# Nanobody side chains at the surface of the protease Prp

The target was the ribosomal processing cysteine protease Prp from Eubacteriales: MIKAVFAVKGEKFIGFTVKGHSGYAESGNDIICAGVSSALMLTVNTITDFFSVAADMDIRPDNEGYAKFRLKAPYVDDACTMIKSFYTHLTILEEEYGHIDVRTEQC

The starting nanobody was: QWQLVESGGGLVQAGGSLRLSCTASGFTLRNYWNGWYRQTAGNEREWVAFILLGGGTFYADSVKGRFTISRDNAKNTVYLQMNSLKPEDTAVYYCATFSYDGIFEASWGQGTPVTVSS

Modelled complex:
Amino acid sequence: MIKAVFAVKGEKFIGFTVKGHSGYAESGNDIICAGVSSALMLTVNTITDFFSVAADMDIRPDNEGYAKFRLKAPYVDDACTMIKSFYTHLTILEEEYGHIDVRTEQC
Amino acid sequence: QWQLVESGGGLVQAGGSLRLSCTASGFTLRNYWNGWYRQTAGNEREWVAFILLGGGTFYADSVKGRFTISRDNAKNTVYLQMNSLKPEDTAVYYCATFSYDGIFEASWGQGTPVTVSS
């Protein structure tokens, strides 16, 4: 089970924490993990490399996978929208394939 | 076959500097996320630094201002410049590359030991 929790401040998506494994297939053959990780990498690369928006990131590969990403204030609208797009993408994957639990938390 | 080979570790006195290198073979390093991690006995690997596709860099708070990650695409190599070293920086340092197959699994090098004496 992949658990994804999106941090929301008011209406703005300002970050996420993604952890676990889908349990769908073996590592290297798990299309659900690959789909989640590809979308996560695209989101972070766009925000940091193309939007040049400041953020914090923590990735821990030694246990069940863990990735945390948080925008720094001020929360630039383009970056928040990109994170919301990632949230929407994961809700679609959750609905279509399962093995993902997507939630939001107000902060 | 993807391979990562670290080098540049050793013994250094507190306040000193070391430069670690990680050379990749079997793939193009800049096409992926690259990072440095470190590990002390009995603990999980601790993230140190990260470099993204476009060259953006991130650092753990414990090393900010002292360590610099960089990449030489022509040499297919990522570096960690470590300045103002402290005894608490003593660890085995690993480079990692994260493929699109999973953000939770990395390709790792064998590690290079760093000892900082007081």

The site spanned the target's helix from Cys33 to Asp49, a strand carrying Met57 and Ile59, and the loop at Pro61 and Asp62. The binder's Trp33 lay between helix and strand, with CDR2 near target Asp49 and CDR3 toward the helix's other end. Numbering is sequential along each chain and follows no antibody scheme.

Every structure and every effect on binding here was estimated by computation, not measured. Each candidate was compared with its parent, the best design up to that point.

## CDR3 and CDR2 along the helix

With F98K+S99F+F104D in place, the binder was predicted to bind worse. Its Phe98 had rested on target Ile59 and Pro61, and its Phe104 on a patch including Val18 and Tyr66. Charges probably suited these nonpolar surfaces poorly, but no reliable pose emerged to check that.

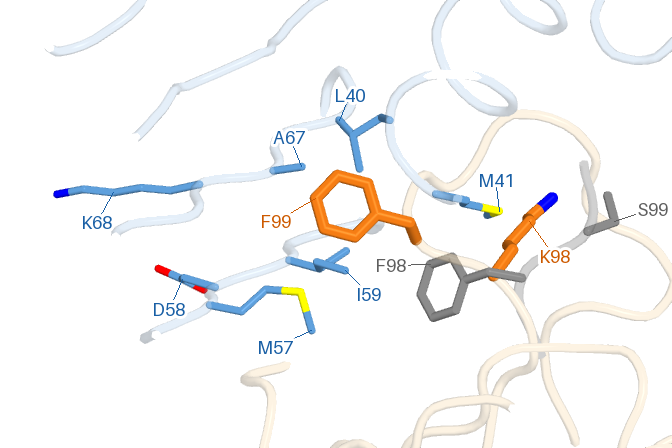
S99F and F98K laid onto the parent's pose near target Met41, Met57 and Ile59, with old side chains gray, new ones orange and target residues blue. Throughout, dashed lines are the polar contacts of just the one model drawn; the description keeps to bonds found in a majority of the models.

Computed for F98L+Y100D+I103H: essentially unaltered binding. Leucine held target Pro61 but not Ile59, while aspartate and histidine only grazed the helix. New packing of binder Ala106 against Pro61 may have compensated.

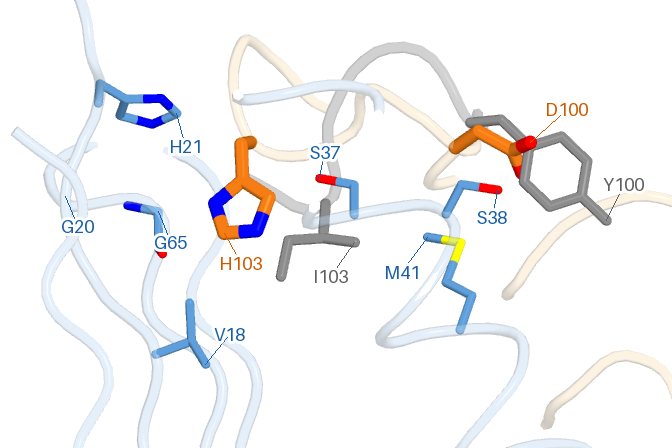
I103H and Y100D near target His21, Ser37 and Met41.

What G54A+Y100V did, basically, was leave predicted binding as it was. Alanine kept the backbone hydrogen bond to target Asp49. Valine still covered target Met41 and added a backbone bond with Ser38, suggesting the tyrosine ring was dispensable.

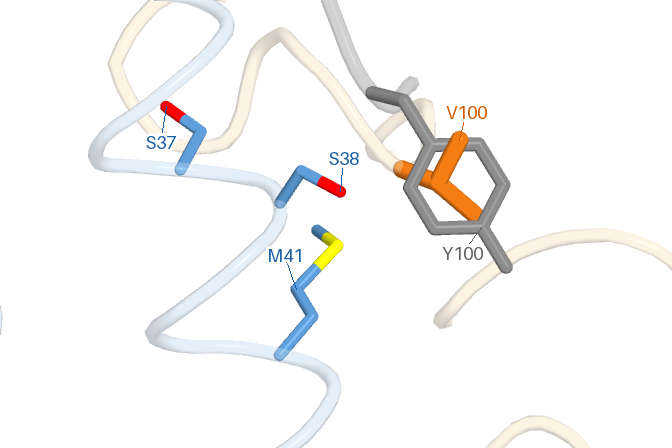
Y100V beside target Ser37, Ser38 and Met41.

With G54D+F104W in place, modelled binding stayed about the same. Aspartate kept the backbone bond to target Asp49 despite their like charges. Tryptophan traded target Lys19 and Tyr66 for Cys33, retaining Val18 and Gly65.

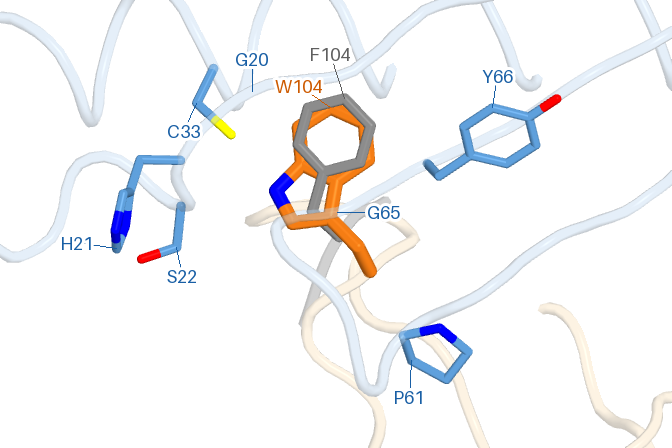
F104W among target Cys33, Gly65 and Tyr66.

Computed for L52D+G56Y: little difference in binding. Both positions had been loosely engaged; now aspartate hydrogen-bonded to target Thr48 and tyrosine leaned on it. Repulsion from target Asp49 may have cancelled any benefit.

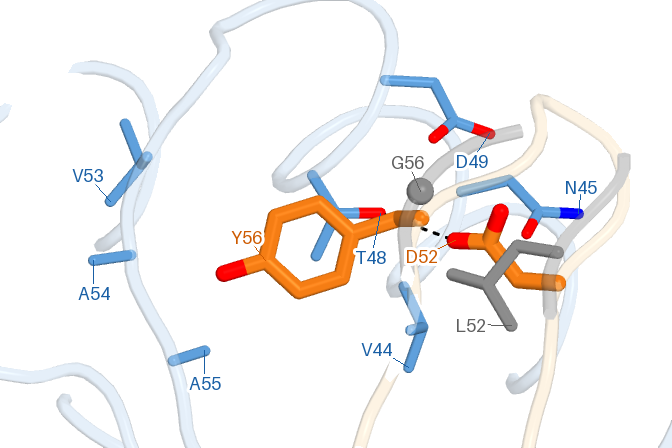
L52D and G56Y near target Thr48 and Asp49.

What G102N did was boost predicted binding, making this candidate the parent. Like glycine, asparagine only brushed target Ser37, so its own contacts did not explain the gain. Elsewhere, binder Tyr100 gained a backbone bond with target Ser38 and binder Ala106 met Pro61, while binder Glu105 lost its bond to Ser27. Replacing a flexible glycine may have steadied the loop.

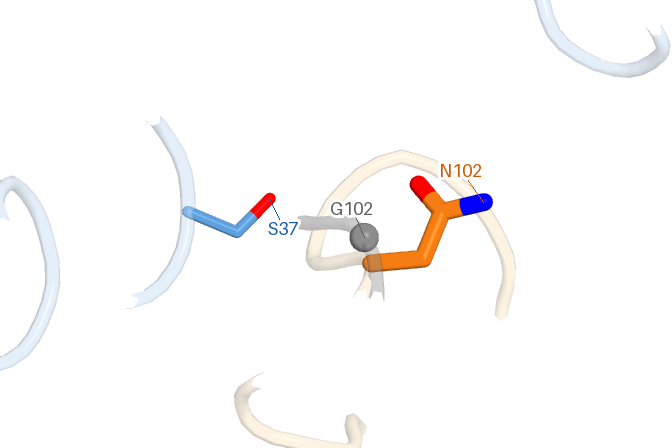
G102N beside target Ser37.

## The helix–strand groove and the Asp49 edge

With W33F in place, the binder was expected to bind worse. Tryptophan had spanned target Leu40, Met41, Val44, Met57 and Ile59 and hydrogen-bonded to Asn45. Phenylalanine, smaller and lacking the ring NH, reached only Met41 and Ile59, probably leaving the groove underfilled.

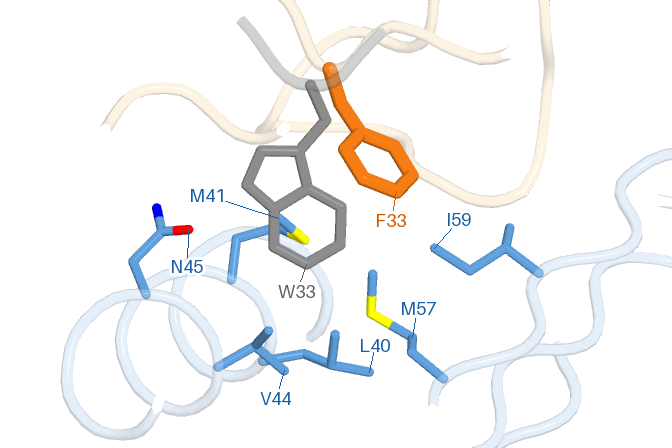
W33F among target Met41, Val44, Asn45 and Ile59.

Computed for G54K+G56S: tighter binding, and both changes were carried forward. Lysine lay against target Asp49 and Phe50. Serine hydrogen-bonded to target Asp49 and the Thr48 backbone, where glycine had offered almost nothing. Binder Leu53 also gained a backbone bond to Asp49.

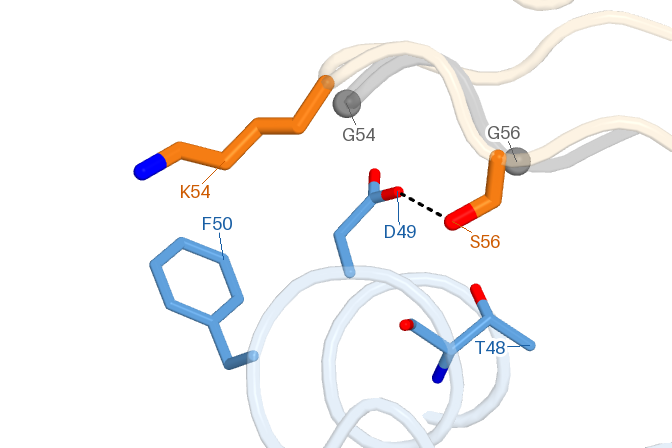
G54K and G56S beside target Thr48, Asp49 and Phe50.

What K54R did, basically, was leave modelled binding where it stood. Arginine, also long and positive, reproduced lysine's contacts with target Asp49 and Phe50, although binder Leu53 lost its backbone bond.

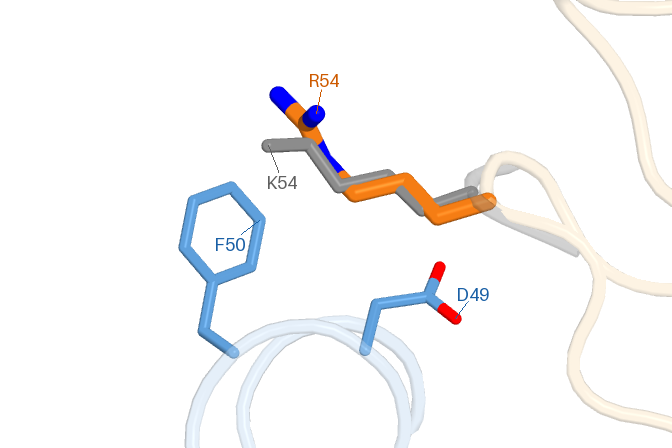
K54R beside target Asp49 and Phe50.

With R30S+K54G+F98W in place, predicted binding was about the same. Binder position 30 had no lasting contact either way, and tryptophan covered target Ile59 and Pro61 as phenylalanine had. Glycine gave up lysine's packing, hinting that binder Ser56 mattered more in the earlier pair, unless the other changes masked a loss.

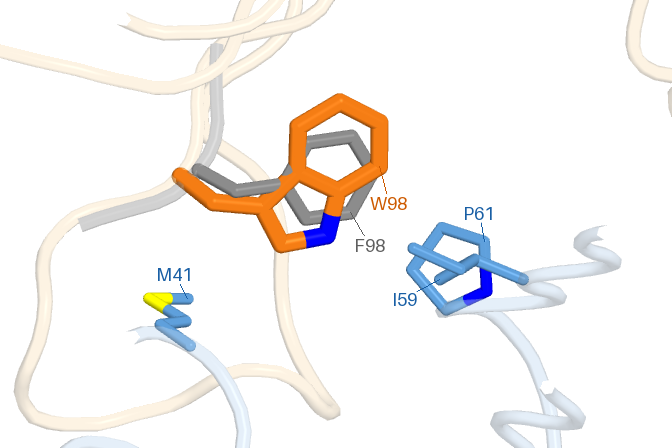
F98W near target Met41, Ile59 and Pro61.

Computed for L52S+S56G: weaker binding. The new Ser52 bonded to target Asp49, but binder position 56 lost its bonds to both Thr48 and Asp49. That again pointed to Ser56, without isolating it.

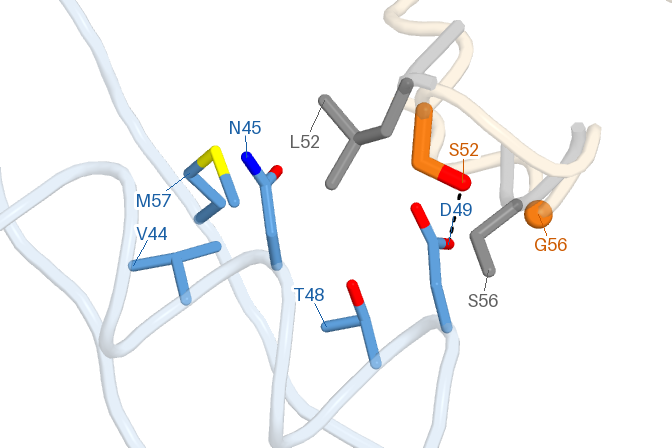
L52S and S56G near target Asn45, Thr48 and Asp49.

What W33L+F58S+N102I did was sharply reduce predicted binding, leaving no trustworthy pose. In the parent, Trp33 had filled the groove, Phe58 had covered target Thr48, Ala55 and Met57, and Asn102 had by now settled against target Cys33. Losing two aromatics plausibly stripped much of the hydrophobic interface.

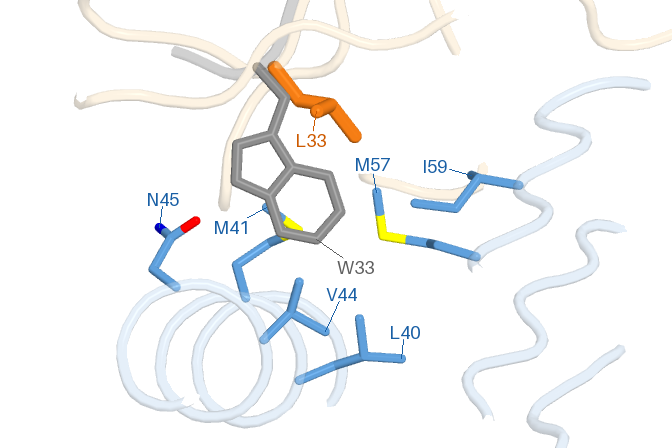
W33L among target Met41, Val44, Met57 and Ile59.

## CDR3 at the start of the helix, and CDR1

With D101T in place, modelled binding hardly moved. Threonine rested on target Ala34, which aspartate had only skimmed, while binder Glu44 lost a hydrogen bond to target Asn63.

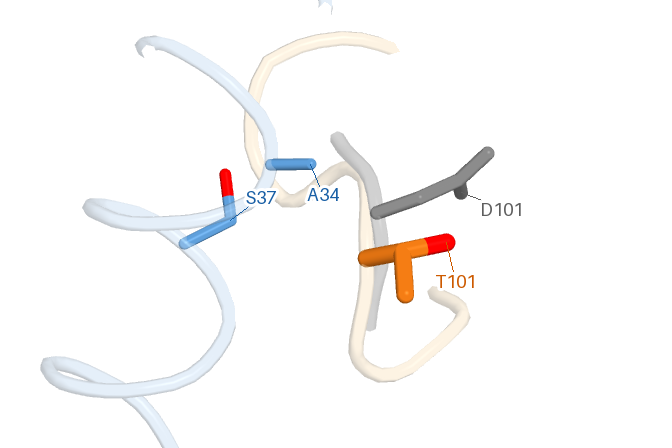
D101T beside target Ala34 and Ser37.

Computed for F98W+D101T: about the same binding. Threonine again met target Ala34, while the bulkier ring at binder position 98 kept target Ile59 but not Pro61.

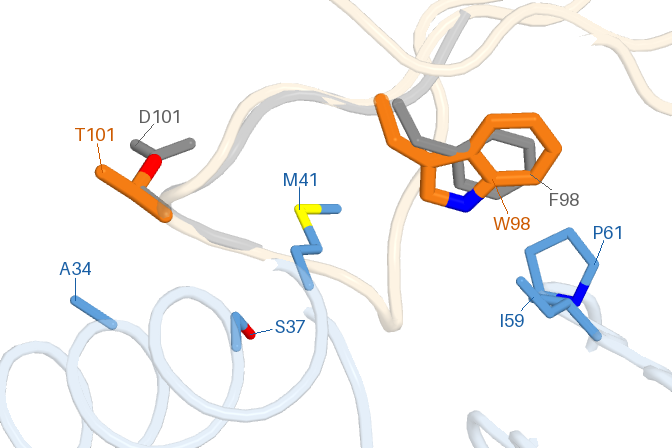
F98W and D101T near target Ala34, Ile59 and Pro61.

What L29V+N34M+D101T did was strengthen predicted binding, and this became the parent. Threonine met target Ala34 as before, and neither CDR1 position touched the target steadily, before or after. Binder Phe104 and Trp108 gained hydrogen bonds with target Asp62, and binder Leu52 reached Thr48, though some packing on target Asn45 and Phe50 was lost. Since D101T alone had been neutral, the CDR1 changes probably contributed indirectly, perhaps by repositioning the loops.

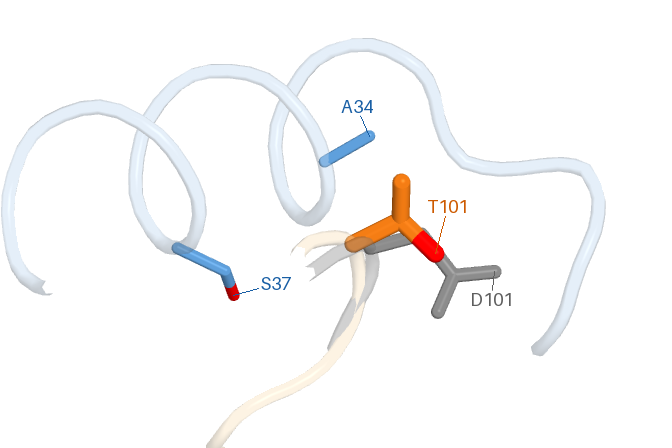
D101T with target Ala34 and Ser37.

## CDR3 around target Ile59 and Pro61

With F98M+I103H in place, the binder was predicted to bind far worse. Methionine exchanged target Pro61 for Met41, and histidine stayed on Ser37 but exchanged Ile59 for Cys33. Binder Thr101 and Asn102 also lost their packing against the helix. I103H had been tolerated in an earlier combination, so the surrounding sequence may have mattered.

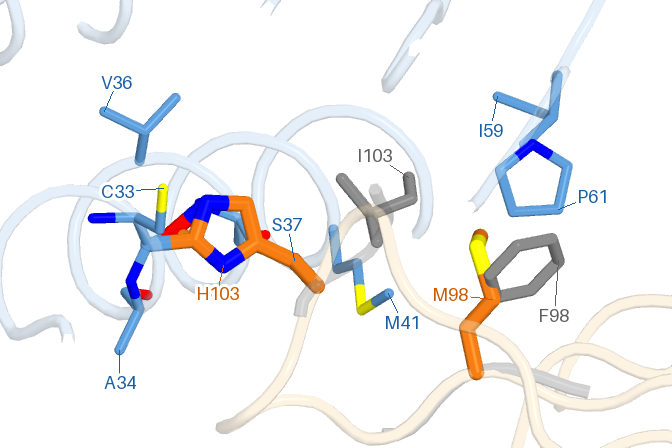
I103H and F98M near target Cys33, Ser37, Ile59 and Pro61.

Computed for L53M+F98L: weaker binding. Methionine preserved the contact with target Asn45, but leucine held only Ile59 where phenylalanine had also reached Pro61. Binder Asn102 lost a bond to target Ser27 too. The shorter reach may have hurt, although F98L had also appeared in a neutral candidate.

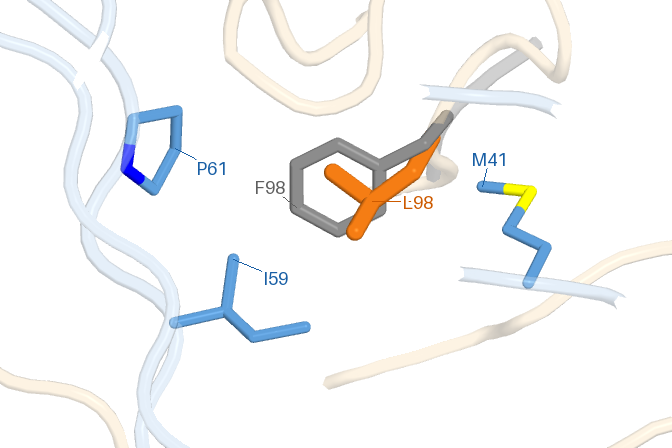
F98L near target Met41, Ile59 and Pro61.

What I103L+F104L did, basically, was reduce expected binding. Binder Leu103 shifted from target Ile59 to Leu40 and Met41. Binder Leu104 lost the ring's contacts with target Val18, Cys33 and Val36, plus the backbone bond with Asp62. Shape apparently mattered as well as hydrophobicity.

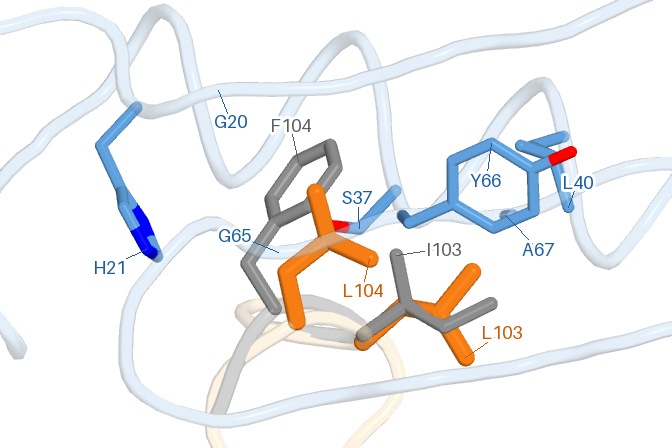
F104L and I103L near target Ser37, Leu40, Gly65 and Tyr66.

With A106Y in place, modelled binding fell steeply. Tyrosine touched target Pro61 as alanine had, but binder Phe98 lost that proline, and binder Leu52 and Asn102 lost target Thr48 and Ser27, respectively. The large ring probably crowded its neighbors out of position.

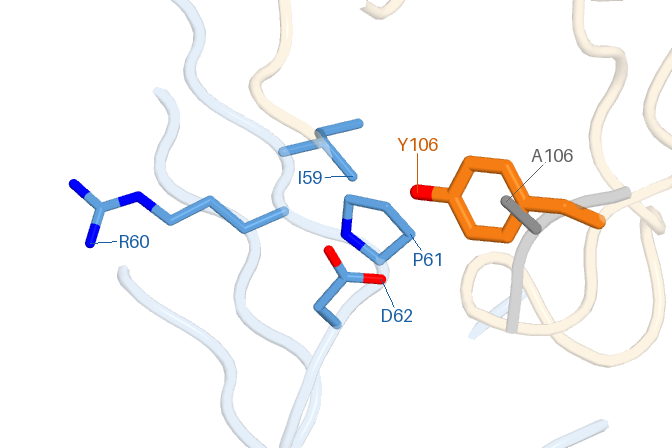
A106Y beside target Ile59, Pro61 and Asp62.

## The whole interface

The best design carried L29V+N34M+G54K+G56S+D101T+G102N. It was predicted to bind far better than the start, with moderate confidence in the modelled interface.

Its sequence was: QWQLVESGGGLVQAGGSLRLSCTASGFTVRNYWMGWYRQTAGNEREWVAFILLKGSTFYADSVKGRFTISRDNAKNTVYLQMNSLKPEDTAVYYCATFSYTNIFEASWGQGTPVTVSS

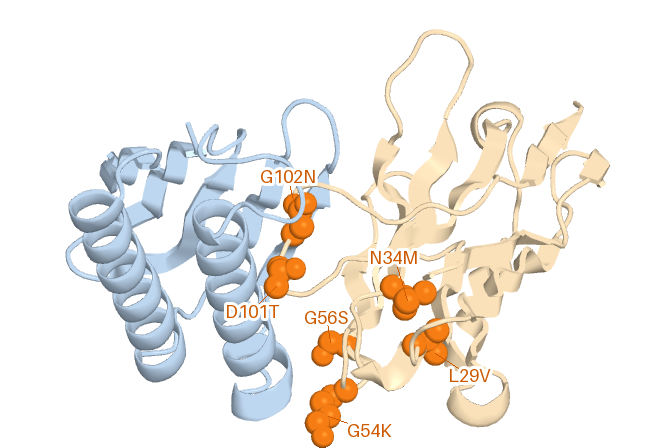
The final complex, with the target pale blue, the binder pale orange and side chains that differ from the start as orange spheres.

The predictions favored aromatic cover for the target's nonpolar surface. Binder Trp33, filling the groove and bonding to target Asn45, had the clearest support. Evidence for binder Phe58 on target Met57, a large ring at 98 over Ile59, and another at 104 near Val18 came only from combined changes. Binder Tyr37, Arg45, Phe50 and Trp108 also made contacts but were never varied.

Around that core, the predictions favored a small hydrogen-bonding serine at binder position 56, asparagine over glycine at 102, and isoleucine at 103, with Val29, Met34 and Thr101 helping as a set. Positions 54 and 100 accepted varied side chains. The things to avoid were shrinking Trp33, putting a bulky ring at 106 and, less certainly, replacing the rings at 98 and 104 with charged or smaller side chains.